# A nanobody against a Paenibacillus receiver domain

The target is a cyclic-phosphate processing receiver domain-containing protein from Paenibacillus.

Target sequence: MIHVYLDDFRHCPEGFVLAKNAEECKLLIDLEDIDILSLDFDLGWNEPTGYEVVQHLIQTARFPRCIYLHTSSMYGRQQMYDALRQVLPATYELYARPMNRDELEKLAKRKKAKEEHYE

The binder is a nanobody of 117 residues.

Starting sequence: QVQLVESGGGLVQPGGSLRLSCAASRSILDINESGWYRQAPGKERESVASHSSSGTILYADSVKGRFTISRDNAKNTVYLQMNSLKPEDTAVYYCTTFTDAENRRSWGQGTQVTVSS

This is the structural model for those sequences.
């Protein structure tokens, strides 16, 4: 399993695979089993937003166990949250916030965060 | 395509007020969200105020109670009334719109707001 961080600018946290745009993120969703997915909304000037990834998740039903919405876009966060909340199974986690420092540090120490072996 | 033209920026002292205007090239009734972002030197752009087509209005915590977003649908214009300005409000302010059909955000060129004594 891998962890994916969708962002066009921010530093990718340790233990995450970076997707710089919606297309890269959708490919990772199709090809990999994702445990934690952290989404931004605004992905650059005139680029498709992170909402395109949410639409893809809904279409494929390939839900990560845990989804964080780390965007600073108040509108985008609400849109993504509302859409996902309607379809996510009850056992799946959805947070309308970024991962906090303790969560990121815990992940960086775990062997799972270092077990990305795909080539 | 939506063209956005901001105006109303400038230099103002702490505690002062400014009103930003953003004229859109097409009806804002056809837009799912319009709003304002700002970017200070060396910082990420941040959402300041948002007005959805459903009537939902959101503000960043740092500006709540001081800034007011409004719109004039007949003029296709969005406004940001900025009161009680602080030095930390210094930034380039961008008008933005988003439409679901295009799944993209449109941006204005930006207007500088400088709050300095």

Residues are numbered sequentially along each chain, not by an antibody scheme. The structures and binding outcomes described here are computed predictions, not measurements.

The site combines loops with neighbouring helical surface. The nanobody's CDR1 and CDR2 meet target Tyr75 and Met74, while CDR3 reaches target Phe41, Asp42, Asn46, Thr49 and Tyr75. The framework also participates, notably against target Trp45 and Arg10.

Each variant is compared with the template, the best design up to that point. Edited positions always belong to the binder.

## 1. Position 33

The edit is glutamate 33 to glycine, in CDR1, where the glutamate packs against target Tyr75. The variant is a poorer predicted binder and is not kept. Its position on the target becomes uncertain. Glycine probably costs both side-chain packing and some loop rigidity.

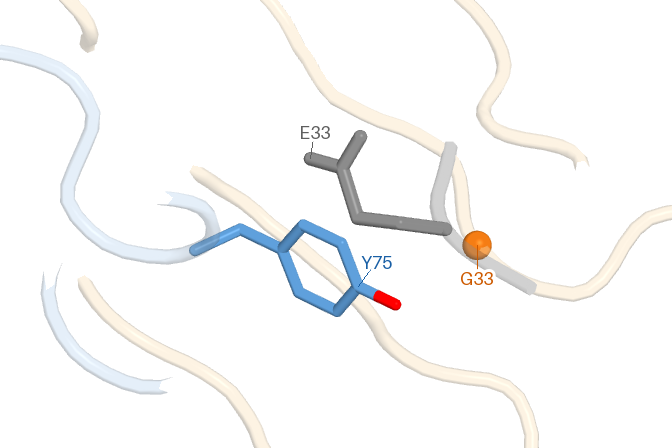
Glutamate 33 to glycine, laid onto the template's pose near target Tyr75, with the old side chain gray, the new residue orange and the target blue. Only one of the repeated predictions is pictured each time, with dashes for its possible hydrogen bonds; the text follows the consensus of the predictions, so the two can differ.

## 2. Positions 31 and 52

Isoleucine 31 to alanine, in CDR1, accompanies serine 52 to proline, in CDR2. The isoleucine has no lasting target contact, and the serine only grazes target Tyr75. Predicted binding is stronger, and this variant becomes the template. Ala31 makes no steady contact either, but Pro52 packs on Tyr75. Proline's nonpolar ring plausibly suits an aromatic partner, although either edit could be responsible.

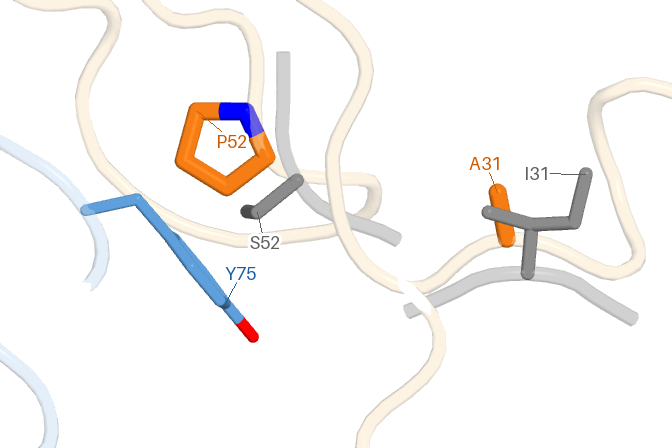
Serine 52 to proline and isoleucine 31 to alanine, with target Tyr75.

## 3. Position 103

In CDR3, the edit asparagine 103 to aspartate replaces a hydrogen-bonding partner of target Thr49. Predicted binding is about the same, so the template stays. Asp103 hydrogen-bonds to Thr49, including its backbone, and packs on target Pro48 and Thr49. However, its negative charge lies near target Glu52, and binder Glu44 loses its packing on target Phe9. Gains and costs may cancel.

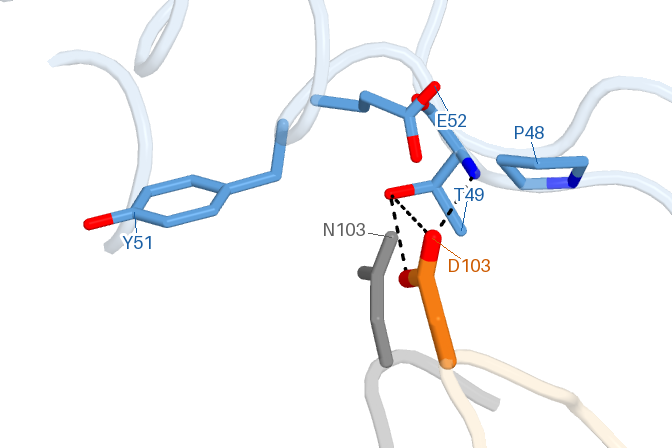
Asparagine 103 to aspartate, with target Pro48, Thr49, Tyr51 and Glu52.

## 4. Positions 33 and 50

This variant combines glutamate 33 to aspartate with serine 50 to glycine, in CDR2. The glutamate rests on target Tyr75, while the serine brushes target Met74 and Tyr75. The pair is expected to reduce affinity sharply and is discarded. No reliable binding arrangement emerges. Aspartate may be too short to cover the ring, or glycine may loosen CDR2.

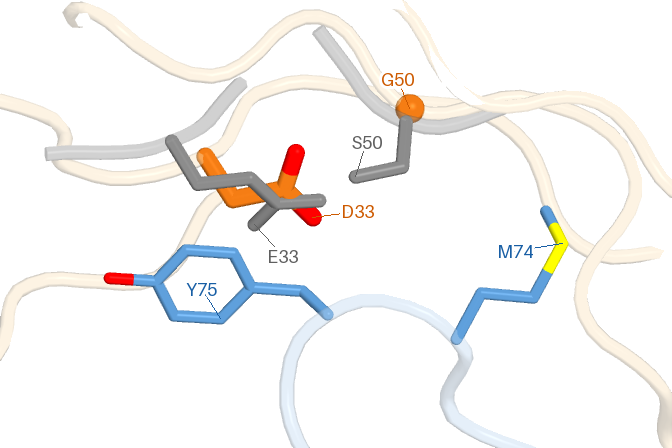
Glutamate 33 to aspartate and serine 50 to glycine, with target Met74 and Tyr75.

## 5. Positions 52 and 98

The edits are proline 52 to phenylalanine and, in CDR3, phenylalanine 98 to methionine. Pro52 lies against target Tyr75, and Phe98 against target Phe41, Thr49 and Tyr75. A much weaker binder is predicted, and the template stands. The complex cannot be modelled with confidence. Added bulk at 52 could crowd Tyr75, and flexible methionine could be a poor substitute for a flat ring.

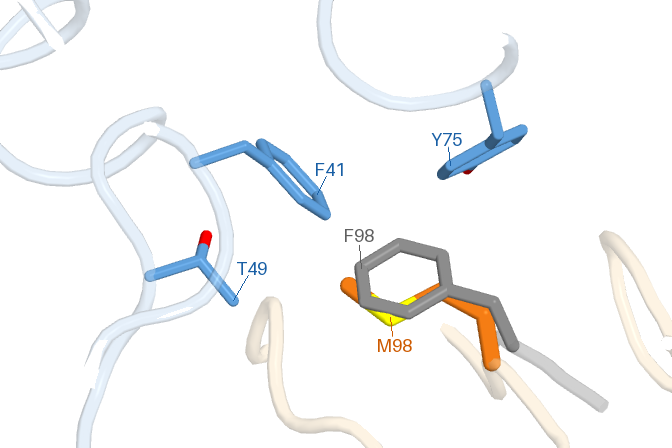
Phenylalanine 98 to methionine, with target Phe41, Thr49 and Tyr75.

## 6. Position 103

Asparagine 103 to alanine removes the amide that hydrogen-bonds to target Thr49. The edit is expected to enhance affinity greatly and is carried forward. Ala103 now uses its backbone to hydrogen-bond with Thr49, including that residue's backbone, and packs on target Tyr51 and Glu52. A small side chain seemingly lets the main chain approach more closely than asparagine or aspartate allows.

The wider interface shifts too. Binder Arg45 gives up a backbone hydrogen bond to target Ser72, bonds instead to the backbone of target Leu43, and packs on target Trp45. Binder Tyr37 gains packing on target Asp42. Binder Glu44 stops packing on target Arg10, and binder Asp100 loses a hydrogen bond to target Tyr75.

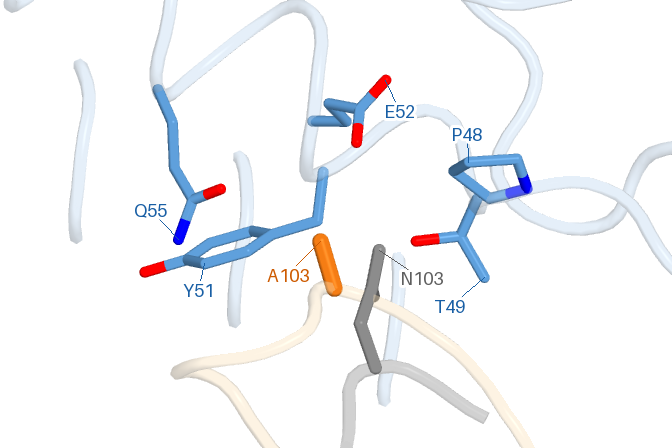
Asparagine 103 to alanine, with target Pro48, Thr49, Tyr51, Glu52 and Gln55.

## 7. Position 101

Alanine 101 to threonine alters a CDR3 residue with no persistent target contact. Predicted affinity is essentially unchanged, and the edit is not adopted. Thr101 also stays clear of the target, which probably explains the tolerance.

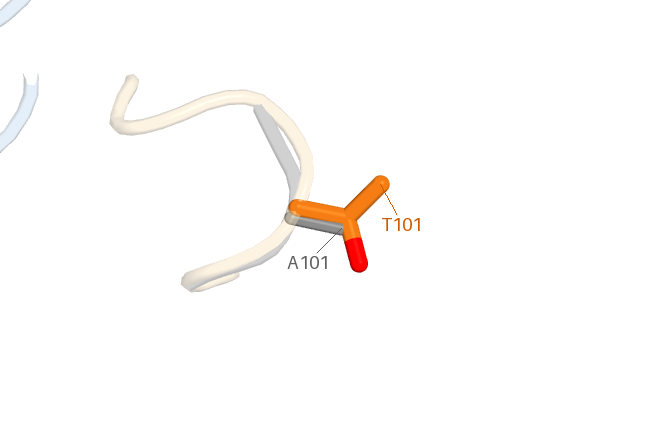
Alanine 101 to threonine, with no target residue close enough to be drawn.

## 8. Positions 33 and 100

Glutamate 33 to tyrosine is paired with aspartate 100 to leucine, in CDR3. Glu33 packs on target Tyr75. Asp100 packs on target Tyr51, and its backbone hydrogen-bonds to target Gln55. This is a far poorer predicted binder, so neither edit is retained. Its placement is too uncertain to assign contacts. A bulky ring at 33 or a branched chain at 100 might fit badly.

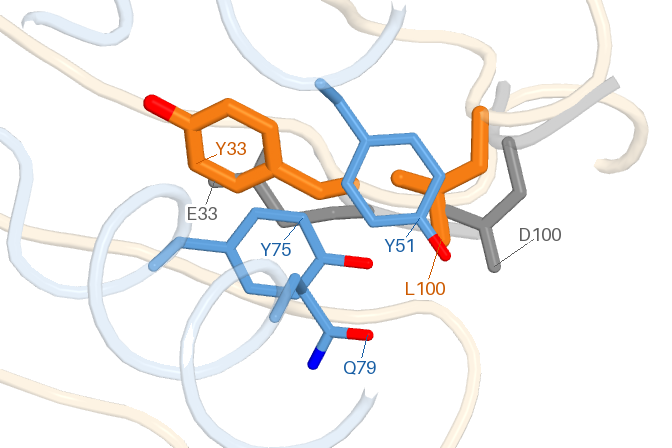
Aspartate 100 to leucine and glutamate 33 to tyrosine, with target Tyr51, Tyr75 and Gln79.

## 9. Position 98

The edit phenylalanine 98 to leucine replaces a ring that now touches target Phe41, Thr49, Tyr51 and Tyr75. Predicted binding is much weaker, and the phenylalanine stays. Leu98 reaches Phe41 and Tyr75 but not Thr49 or Tyr51. The framework also reverts toward its earlier arrangement, with binder Arg45 leaving target Leu43 and Trp45 for Ser72. Hydrophobicity alone appears insufficient here, since spanning this aromatic cluster seems to require a broad, flat side chain.

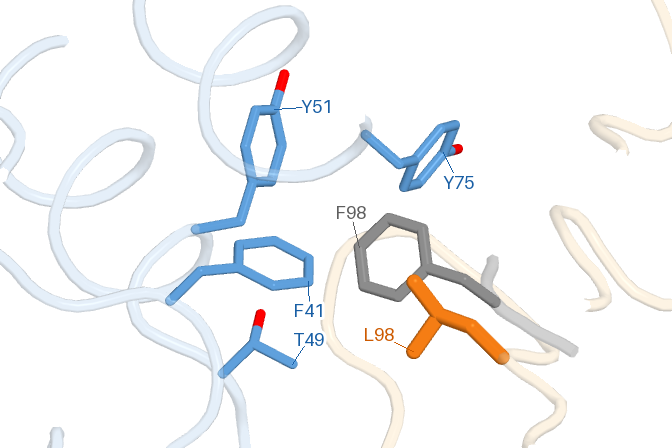
Phenylalanine 98 to leucine, with target Phe41, Thr49, Tyr51 and Tyr75.

## 10. Positions 50 and 100

Here serine 50 to glycine joins aspartate 100 to tryptophan. The serine skims target Tyr75, and the aspartate contacts target Tyr51 and Gln55. The variant is expected to be a far weaker binder and is set aside. Gly50 just reaches target Met74. Trp100 packs on target Phe41, Tyr51, Tyr75 and Gln79 and hydrogen-bonds to Tyr75, but the Gln55 bond disappears. Binder Arg45 again leaves target Leu43 and Trp45. The large ring may gain local packing by displacing the rest of the nanobody, though the glycine could also be at fault.

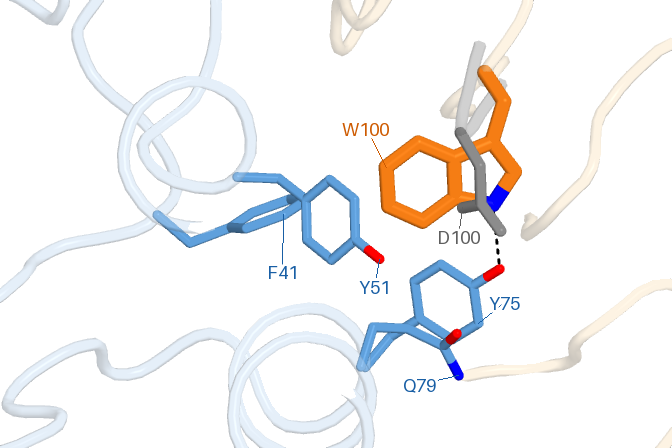
Aspartate 100 to tryptophan, with target Phe41, Tyr51, Tyr75 and Gln79.

## 11. Positions 100 and 104

Both edits fall in CDR3: aspartate 100 to asparagine and arginine 104 to tyrosine. Asp100 meets target Tyr51 and Gln55, while Arg104 hydrogen-bonds to the backbone of target Asn46 and packs on target Pro48. Together they are expected to reduce affinity substantially, leaving the template in place. Asn100 keeps the Gln55 bond and adds one to target Tyr75, but no longer packs on Tyr51. Tyr104 rests on target Asn46 and Glu47 without the backbone bond. Either loss could matter, as could removing a positive charge beside this acidic loop.

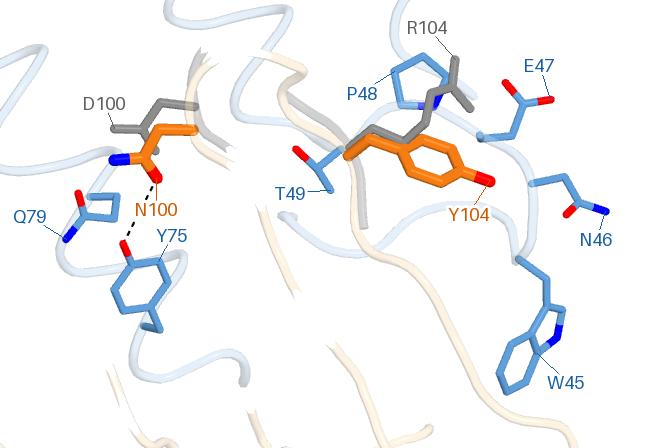
Arginine 104 to tyrosine and aspartate 100 to asparagine, with target Trp45 through Thr49, Tyr75 and Gln79.

## 12. Positions 32 and 33

In CDR1, asparagine 32 to aspartate comes with glutamate 33 to serine. The asparagine lies at the fringe of target Tyr75, and the glutamate packs against it. Predicted binding is weaker, and both edits are dropped. The new residues contact Tyr75 much as the old ones do, so the contacts offer no clear explanation.

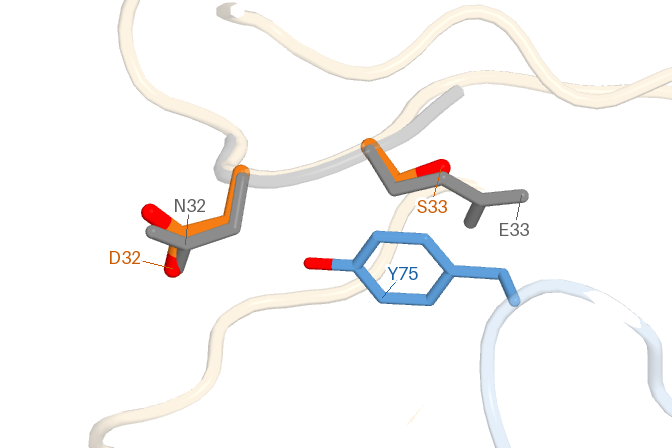
Glutamate 33 to serine and asparagine 32 to aspartate, with target Tyr75.

## 13. Position 50

Serine 50 to proline changes a residue in marginal contact with target Tyr75. The result is a poorer predicted binder, and serine is retained. Pro50 does pack on target Met74 and Tyr75, so lost contact is not the evident cause. Proline restricts the backbone and lacks an amide hydrogen, which may disturb the start of CDR2.

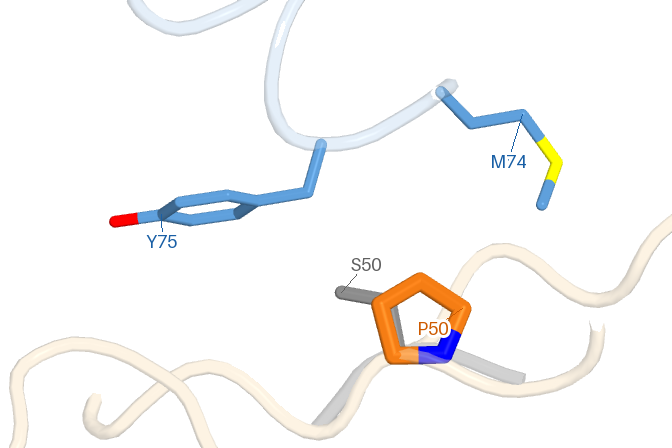
Serine 50 to proline, with target Met74 and Tyr75.

## 14. Positions 100 and 102

Aspartate 100 to methionine is combined with glutamate 102 to threonine, also in CDR3. Asp100 contacts target Tyr51 and Gln55, and Glu102 grazes target Glu52. The variant is expected to be a stronger binder and becomes the template. Met100 preserves the Tyr51 packing and the backbone bond to Gln55 while reaching target Gln79. Thr102 has no steady contact. Methionine's unbranched chain may adapt well to this surface, and removing negative charge near Glu52 may help, but the effects cannot be separated.

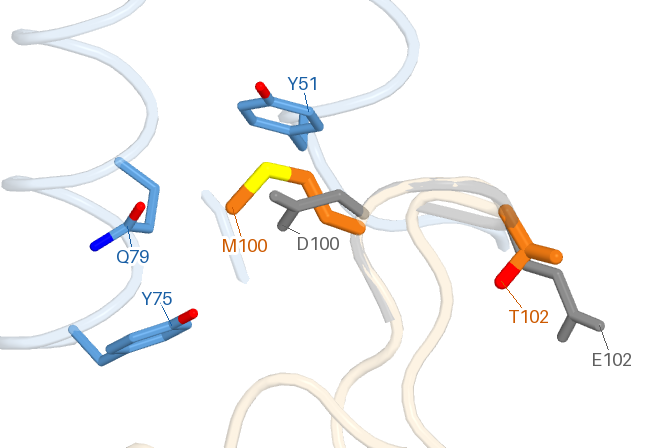
Aspartate 100 to methionine and glutamate 102 to threonine, with target Tyr51, Tyr75 and Gln79.

## 15. Positions 50 and 98

The edits are serine 50 to glycine and phenylalanine 98 to glutamine. Ser50 brushes target Tyr75, and Phe98 sits among target Phe41, Thr49, Tyr51 and Tyr75. Predicted affinity falls steeply, and the variant is not kept. It has no well-defined position on the target. A polar amide probably suits the aromatic cluster poorly, although the glycine may contribute.

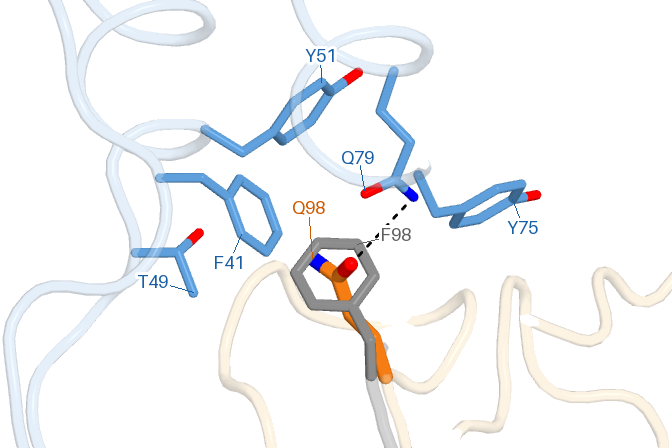
Phenylalanine 98 to glutamine, with target Phe41, Thr49, Tyr51, Tyr75 and Gln79.

## 16. Positions 50 and 103

Serine 50 to alanine accompanies alanine 103 to glycine. The serine lightly touches target Tyr75. Ala103 bonds through its backbone to target Thr49 and packs on target Tyr51 and Glu52. The variant is expected to be a much weaker binder, so the template holds. Ala50 still grazes Tyr75. Gly103 keeps the hydrogen bonding but loses the packing. This suggests that the methyl group at 103 matters, though an effect from position 50 cannot be excluded.

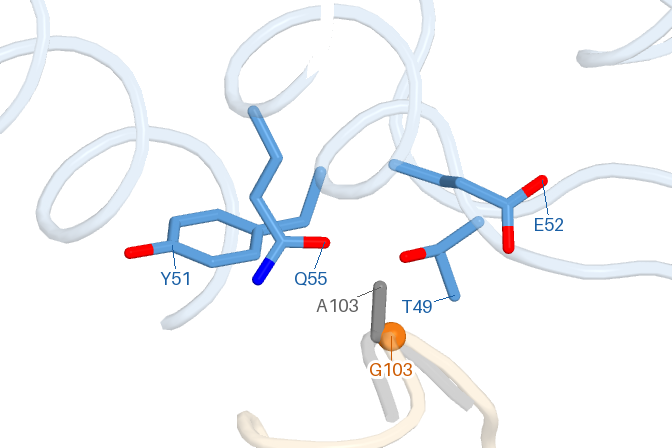
Alanine 103 to glycine, with target Thr49, Tyr51, Glu52 and Gln55.

## 17. Positions 58 and 59

In CDR2, leucine 58 to isoleucine is made together with tyrosine 59 to isoleucine. The leucine packs on target Met74, which the tyrosine only just reaches. Predicted binding hardly changes, and the template is kept. Ile58 packs on Met74 and target Tyr75, while Ile59 remains peripheral. This edge seems to accept nonpolar side chains of different shapes.

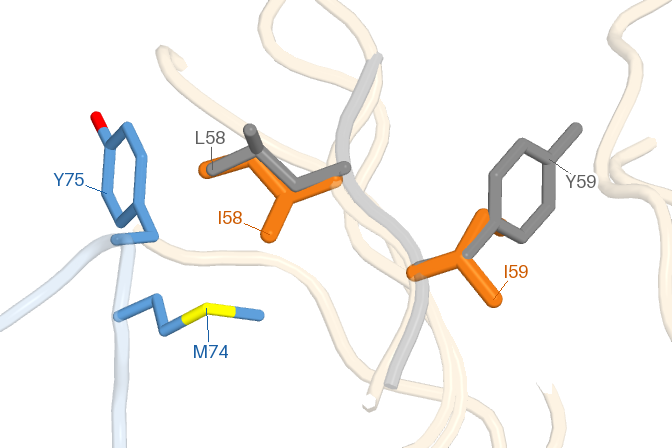
Leucine 58 to isoleucine and tyrosine 59 to isoleucine, with target Met74 and Tyr75.

## What the target wants from a binder

Variant 14 is the best design overall and a far better predicted binder than the starting nanobody. It carries isoleucine 31 to alanine, serine 52 to proline, aspartate 100 to methionine, glutamate 102 to threonine and asparagine 103 to alanine.

Final sequence: QVQLVESGGGLVQPGGSLRLSCAASRSILDANESGWYRQAPGKERESVASHPSSGTILYADSVKGRFTISRDNAKNTVYLQMNSLKPEDTAVYYCTTFTMATARRSWGQGTQVTVSS

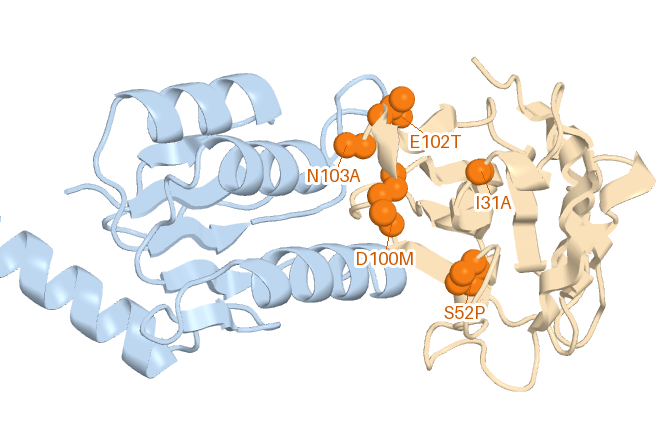
The final complex, with the target pale blue, the binder pale orange and the side chains that differ from the start as orange spheres.

The predictions favor an interface centred on CDR3. They favor an aromatic ring at binder position 98, among target Phe41, Tyr51 and Tyr75, and a small methyl side chain at 103, where the backbone meets target Thr49. Flexible, nonpolar methionine at 100 does well together with uncharged threonine at 102. Binder Arg104 supplies a hydrogen bond to the target's Asn46 backbone, and binder Arg105 a salt bridge to target Asp42.

Around this centre, the favored design covers target Tyr75 with binder Glu33 and Pro52, and target Met74 with a nonpolar residue at 58. In the framework, Arg45, Tyr94 and Trp107 pack on target Trp45, Tyr37 hydrogen-bonds to target Asp42 and Ser73, and Glu44 pairs with target Arg10. These framework positions are not varied, so their individual importance is untested.

The predictions most clearly disfavor giving up the ring at 98. Every variant that replaces Glu33 or Ser50 also fares worse, as do those with glycine at 103, tryptophan at 100 or tyrosine at 104, although most of this evidence comes from paired edits. Extra contacts are best avoided when they come at the expense of backbone hydrogen bonds or the seating of the framework.